Biochemist: The target is a YbjN domain-containing protein from Pirellulaceae: MTPALDAFLRRFAELGGDVDRWEQSEPSNPTLTFPALHDSVGHISVDDNGDELTLELGTKHHTHFSGYSYEGNSGHERLLAAAHDAAAFAFDVISDRVCFTVDYIDDRCIGSSHFYLDAENATADTVRDTMIGIRGGNIRSDRYLWSSPLQPEHGEQ

The starting minibinder is: MEEEVEVEIEFSFKGKGKGRETLIRILPASELLDTLDAVRDLLIEMVVERGIKVIIRIKPLPKER

Structure prediction before any mutation:
């Protein structure tokens, strides 16, 4: 559809992903959608707004791959580089290398995060723990992988 | 009804895609500075000592359900 979404799909295929699983939206709203395996994770969608790709991970989490963070001689080249990293991330997600956390106070979502399972010093998770420690309350955290929801944490006692 | 903001903190290491992590927190606007202050020293350590790029995005939270 767009050059960046085309580069996303080509990179996903190079990594061994099944590109036929991605459904393309209407041309006026360039989005790719990968079907959910579990409701707790939801589907993956990828939006191209011209400056960055935004990945929605179910209904609670999102992340960005901004062209400004990449090297290239033009905005076009930088956005293609962002698309390559976004595809690698999506492939890592469906390969169960990425853990997601959704946090609740009194059943109200107050945030989410992701981190890589093989990272010994998960950066987002460390900052998350510090922010949770500021305020008490009945905090519940759901953690999941793409193919296998983890047991929810028992937040309080 | 207090106005809320969404804070997104993105972490990335130079040179690797799998070093990119994102944290999202929804909090009352009045608590924003105290929340950031609580993680300030940790973020500084990440940037200064570990070379981690940190991007903080703050945006209004839509009020509709």
């Amino acid at each position: 559809m767009t050059p960046a979404l085309d580069a996303f799909l080509r990179r996903f295929a190079e990594l061994g992903g099944d590109v036929d699983r991605w459904e393309q939206s209407e041309p006026s709203n360039p989005t790719l959608t990968f079907p959910a395996l579990h409701d707790s994770v939801g589907h993956i969608s990828v939006d191209d707004n011209g400056d960055e790709l935004t990945l929605e991970l179910g209904t609670k989490h999102h992340t960005h791959f901004s062209g400004y963070s990449y090297e290239g001689n033009s905005g076009h080249e930088r956005l293609l580089a962002a698309a390559h990293d976004a595809a690698a991330f999506a492939f890592d997600v469906i390969s169960d290398r990425v853990c997601f956390t959704v946090d609740y106070i009194d059943d109200r979502c107050i945030g989410s995060s992701h981190f890589y399972l093989d990272a010994e010093n998960a950066t987002a998770d460390t900052v998350r723990d510090t922010m949770i420690g500021i305020r008490g309350g009945n905090i519940r955290s759901d953690r999941y992988l793409w193919s296998s929801p983890l047991q929810p944490e028992h937040g309080e006692q | 009804m207090e106005e809320e903001v969404e804070v997104e903190i993105e972490f990335s290491f130079k040179g690797k895609g799998k070093g990119r992590e994102t944290l999202i927190r929804i909090l009352p606007a009045s608590e924003l500075l105290d929340t950031l202050d609580a993680v300030r020293d940790l973020l500084i350590e990440m940037v200064v000592e570990r070379g981690i790029k940190v991007i903080i995005r703050i945006k209004p939270l839509p009020k509709e359900r």

Structural biologist: All structures and binding outcomes here are computed predictions rather than measurements.

Biochemist: What do T22I and V39F do? In binder strand 2, T22 touches target H61 and hydrogen-bonds to T63; helical V39 contacts target V127, T130 and M131.

Structural biologist: The variant is predicted to bind more weakly. Both positions keep their neighbors, but isoleucine loses the side-chain hydrogen bond, and phenylalanine may be too bulky.

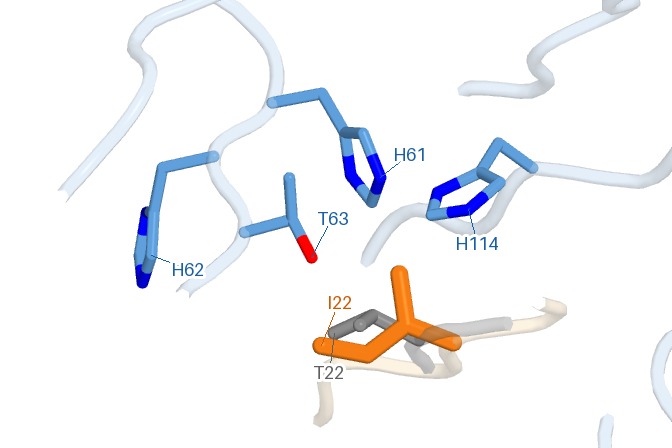
T22I near target H61, T63 and H114, with the old side chain gray, the new orange and target residues blue. Throughout, dashed lines are the polar contacts of just the one model drawn; a bond that most other predictions lack is treated as absent in the text.

Biochemist: And E10D with F11I, in strand 1? E10 lies against target H64, and F11 against target T123, A124 and V127.

Structural biologist: This comes out ahead in the prediction and becomes the parent for further edits. D10 hydrogen-bonds to target H64. I11 only grazes the target, but may leave room for binder F13, which now reaches target A124 and V127.

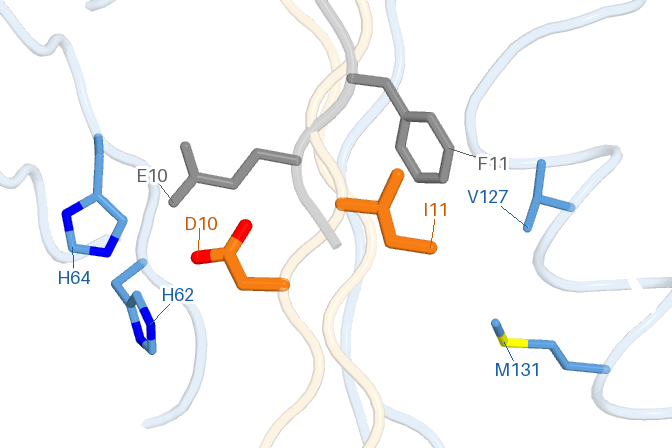
F11I and E10D with target H62, H64, V127 and M131.

Biochemist: What about R20Q, T35A and M46Y? Loop residue R20 hydrogen-bonds to target H64, Y70 and H114. From the helix, T35 touches target M131, and M46 target T123 and V127.

Structural biologist: The combination is computed to be unfavorable. Q20 moves to target A122 through A124, Y46 hydrogen-bonds to target T123, and A35 keeps its contact. The binder shifts as a whole, obscuring the cause.

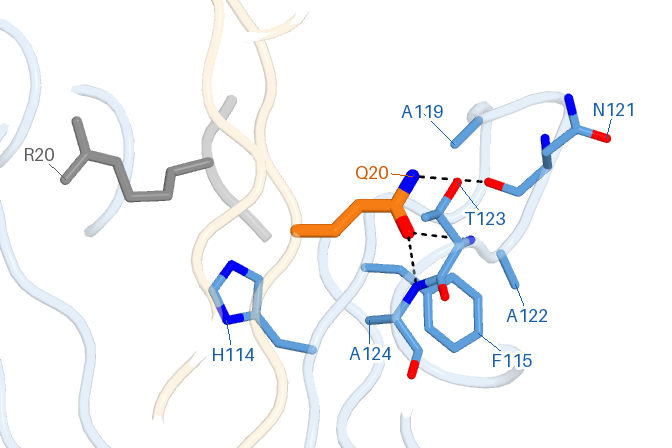
R20Q with target H114, A122, T123 and A124.

Biochemist: And E8W with E31D? E8, in strand 1, hydrogen-bonds to target H62; helical E31 brushes target R135.

Structural biologist: Predicted binding is weaker. W8 rests on target T63 and H64, while D31 makes no lasting contact. Binder F13 loses its hydrophobic contacts, a possible cause.

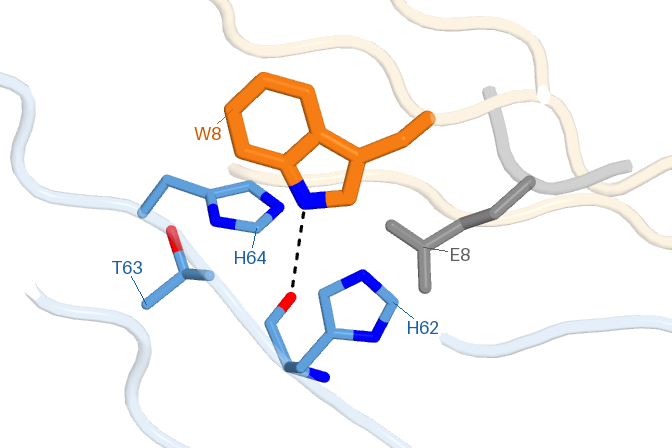
E8W beside target H62, T63 and H64.

Biochemist: How do E6D and E21L fare? E6, in strand 1, forms a salt bridge with target R108. E21, in strand 2, touches target F115 and T123 and hydrogen-bonds to the Y116 backbone.

Structural biologist: They fall behind in the prediction. The shorter aspartate loses the bridge and leucine cannot make that hydrogen bond; either loss could matter.

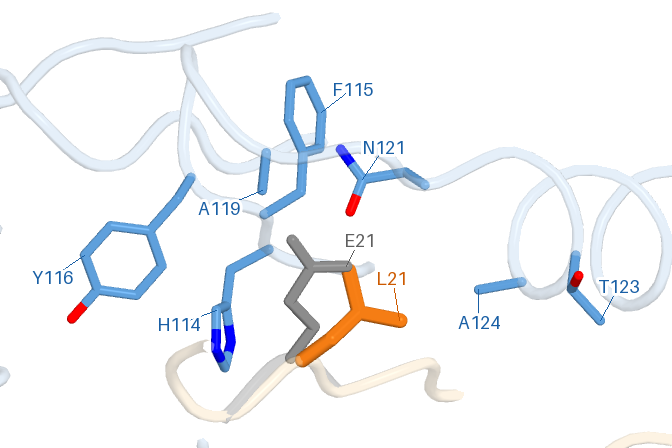
E21L among target F115, Y116 and T123.

Biochemist: What about I24T, D34R and M46Y? I24, in strand 2, lies against target H61 and H62. Helical D34 has no stable partner, and M46 touches target T123 and V127.

Structural biologist: This set is computed to be unfavorable. T24 adds hydrogen bonds to target S112, Y46 bonds to the target T123 backbone, and R34 stays unengaged. Lost packing by binder F13 may outweigh the gains.

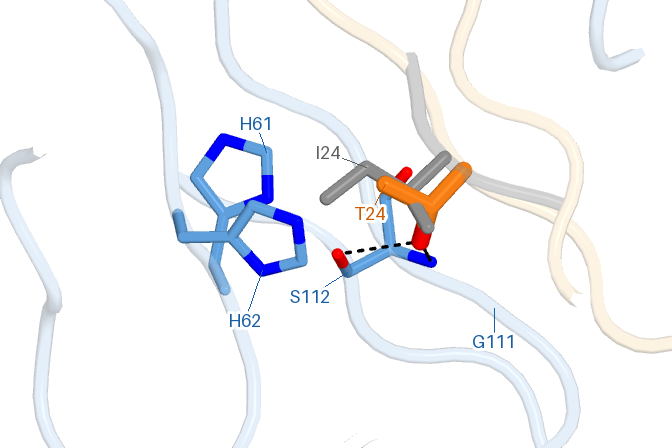
I24T with target H61, H62 and S112.

Biochemist: Suppose I24T and M46Y come with R25Q? In strand 2, R25 touches target I110 and M131 and forms a salt bridge with D103, close to target R128.

Structural biologist: That variant is predicted to bind more tightly and becomes the parent. T24 and Y46 make the same new bonds, while Q25 trades the bridge for a hydrogen bond to target R135. Relief of repulsion from R128 is plausible, although the previous variant also differs by D34R.

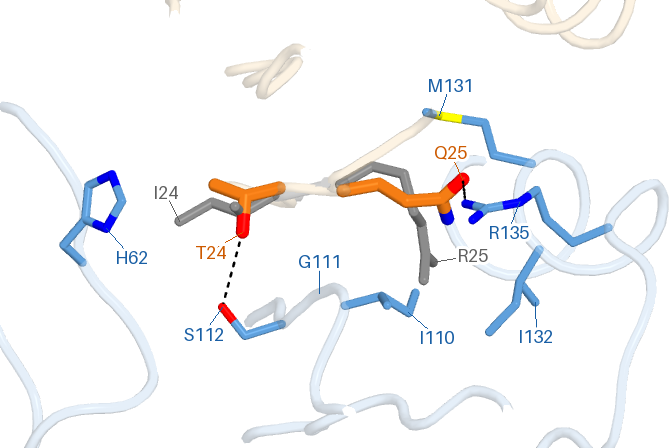
R25Q and I24T with target I110, S112, M131 and R135.

Biochemist: And R20Q, D34R and E45D? R20 now rests on target F65, D34 grazes target I134, and helical E45 lacks a partner.

Structural biologist: The prediction is about level, so the parent stays. Q20 hydrogen-bonds to target T63 and H64, and R34 to the target I134 backbone. Binder T24 loses its added bonds, perhaps offsetting these.

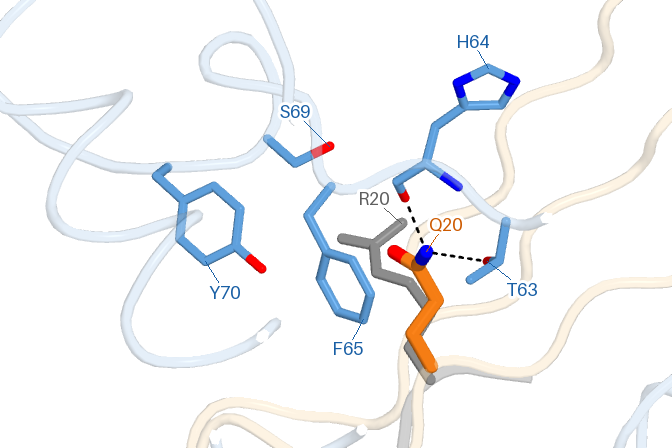
R20Q near target T63, H64 and F65.

Biochemist: What of V7L, V39F and R57N? V7, in strand 1, brushes target M131, and V39 touches target V127 and T130. R57, in strand 3, pairs with target E52 and leans on H64.

Structural biologist: Weaker binding is predicted. L7 and F39 both reach target M131, but N57 disengages. The lost salt bridge or crowding by F39 could be responsible.

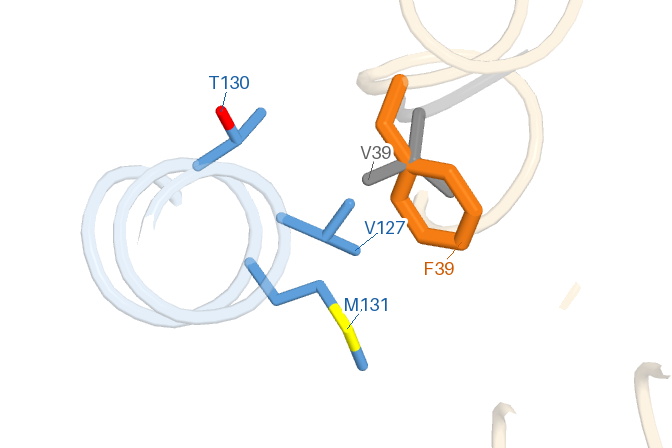
V39F against target V127, T130 and M131.

Biochemist: And T35A with R65N? T35 contacts target M131; terminal R65 has no regular partner.

Structural biologist: Predicted binding is essentially unchanged, and neither edit is kept. N65 remains free and A35 only skims the target, suggesting threonine is dispensable here.

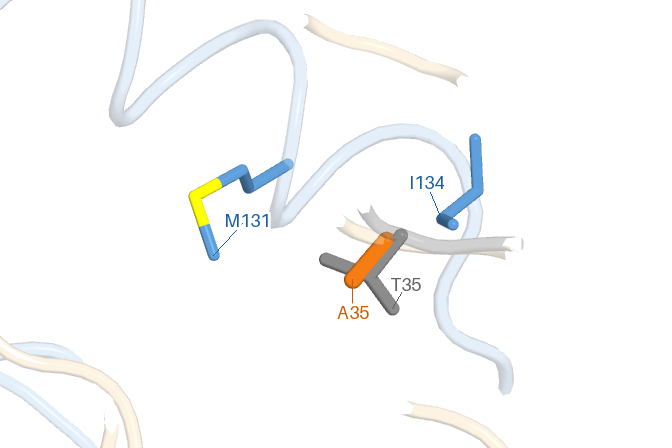
T35A near target M131 and I134.

Biochemist: How about S12I, K16E and R20Q? S12, in strand 1, is unengaged, loop residue K16 grazes target D85, and R20 rests on target F65.

Structural biologist: They are computed to be favorable, giving a new parent. I12 settles against target H64, E16 is free, and Q20 hydrogen-bonds to target T63 and the H64 backbone. Those bonds also appear in the level R20Q variant, so I12's packing may contribute, but no edit is isolated.

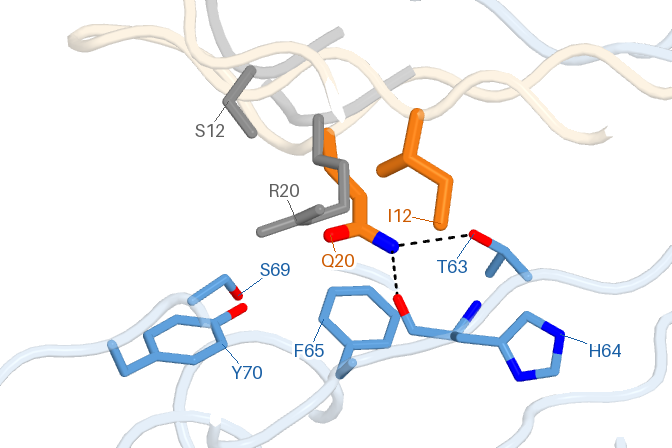
R20Q and S12I with target T63, H64 and F65.

Biochemist: What about E8R, L23I and R57K? E8 now brushes target H62. L23, in strand 2, nestles among target A124, V127, R128 and M131, and R57 pairs with target E52.

Structural biologist: The variant comes out behind in the prediction. R8 engages target H64 while binder I12 leaves it, I23 loses target M131, and K57 scarcely reaches E52. Preserving charge or hydrophobicity may not suffice when shape changes.

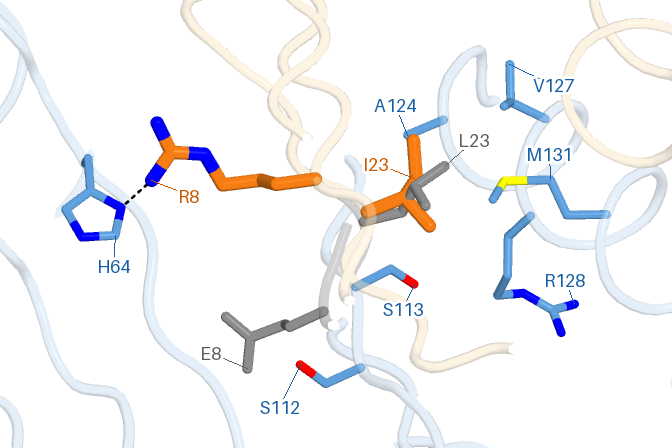
L23I and E8R with target H64, A124, V127 and M131.

Biochemist: And K53E with K63P? K53, in strand 3, hydrogen-bonds to the target S69 backbone; loop residue K63 is unengaged.

Structural biologist: The prediction hardly moves, and the parent stays. P63 is free and E53 loses the bond, which apparently matters little.

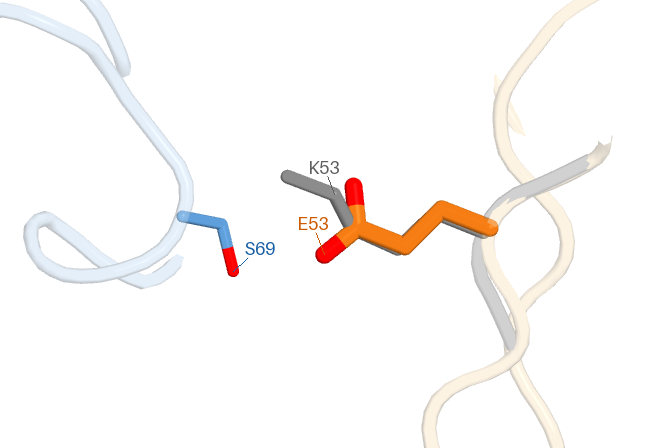
K53E beside target S69.

Biochemist: What do M1P and L27M do? Terminal M1 lacks a partner; L27, in strand 2, skims target R135.

Structural biologist: They are computed to be roughly neutral and are not kept. P1 stays free and M27 only grazes target M131 and R135, so both seem peripheral.

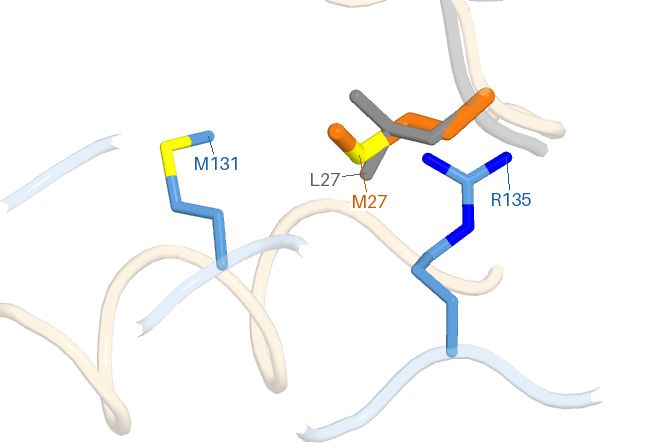
L27M near target M131 and R135.

Biochemist: And D10E, Q25R and L42D? D10 hydrogen-bonds to target H62 and Q25 to target R135, while helical L42 covers target T126 and V127.

Structural biologist: This is predicted to bind more weakly. E10 bonds to target H62 and H64, and D42 to target T130. R25 regains target D103 but again approaches R128. That repulsion, or putting charge beside a hydrophobic patch, probably costs more than the bonds return.

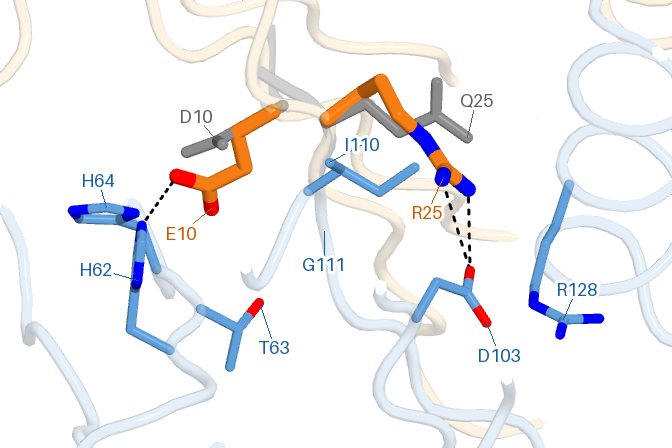
Q25R and D10E with target H62, H64, D103 and R128.

Biochemist: What about I9L, E21K and V39I? I9, in strand 1, brushes target M131. E21 hydrogen-bonds to the target backbone at Y116, T123 and A124, and V39 touches target V127, T130 and M131.

Structural biologist: The computed effect is unfavorable. L9 and I39 keep similar contacts, but K21 turns toward target E120 and N121. Lysine cannot accept hydrogen bonds from backbone amides as glutamate does, a likely penalty.

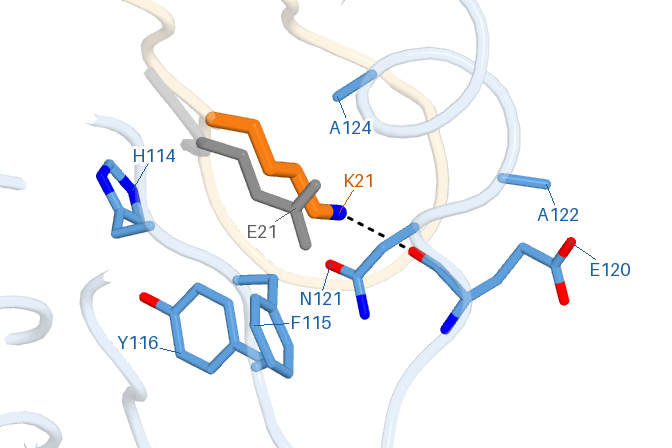
E21K among target Y116, E120, N121 and A124.

Biochemist: And Q25I, R50S and R57D? Q25 contacts target M131, I132 and R135, helical R50 touches target N121, and R57 pairs with target E52.

Structural biologist: They trail the parent in the prediction. I25 keeps the packing without the hydrogen bond, while S50 and D57 lose contact. An acid replacing the partner of target E52 may be especially costly.

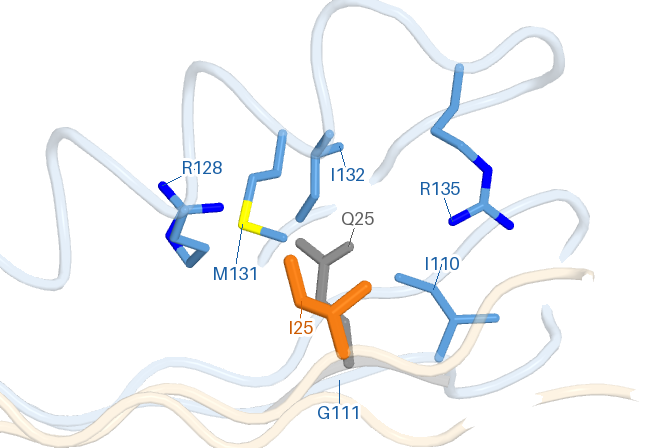
Q25I with target M131, I132 and R135.

Biochemist: Which design is best overall?

Structural biologist: The one carrying E10D, F11I, S12I, K16E, R20Q, I24T, R25Q and M46Y. It comes out far ahead of the start in the prediction, with a confidently modelled interface: MEEEVEVEIDIIFKGEGKGQETLTQILPASELLDTLDAVRDLLIEYVVERGIKVIIRIKPLPKER

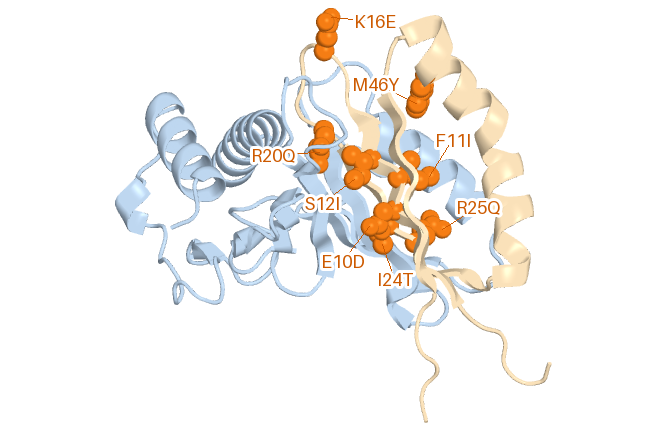
The final complex, with the target pale blue, the binder pale orange and changed side chains as orange spheres.

Biochemist: So what does this target want from a binder?

Structural biologist: The predictions favor a strand whose positions 22, 24 and 26 pair with the target backbone at H114, S112 and I110. Alongside it, binder F13, L23, V39, L42 and Y46 cover the hydrophobic patch around target V127 and M131, and binder I12 rests on target H64.

They also favor matched polar groups: binder T22 and Q20 for target T63, D10 for target H62, E21 for the target backbone, and neutral Q25 for target R135. Binder E6 and R57 supply opposite charges to target R108 and E52.

Because the edits come in groups, the warnings are inferences. The predictions argue against positive charge at binder positions 21 and 25, an aromatic ring at 39, an acid at 42, and replacing arginine at 57.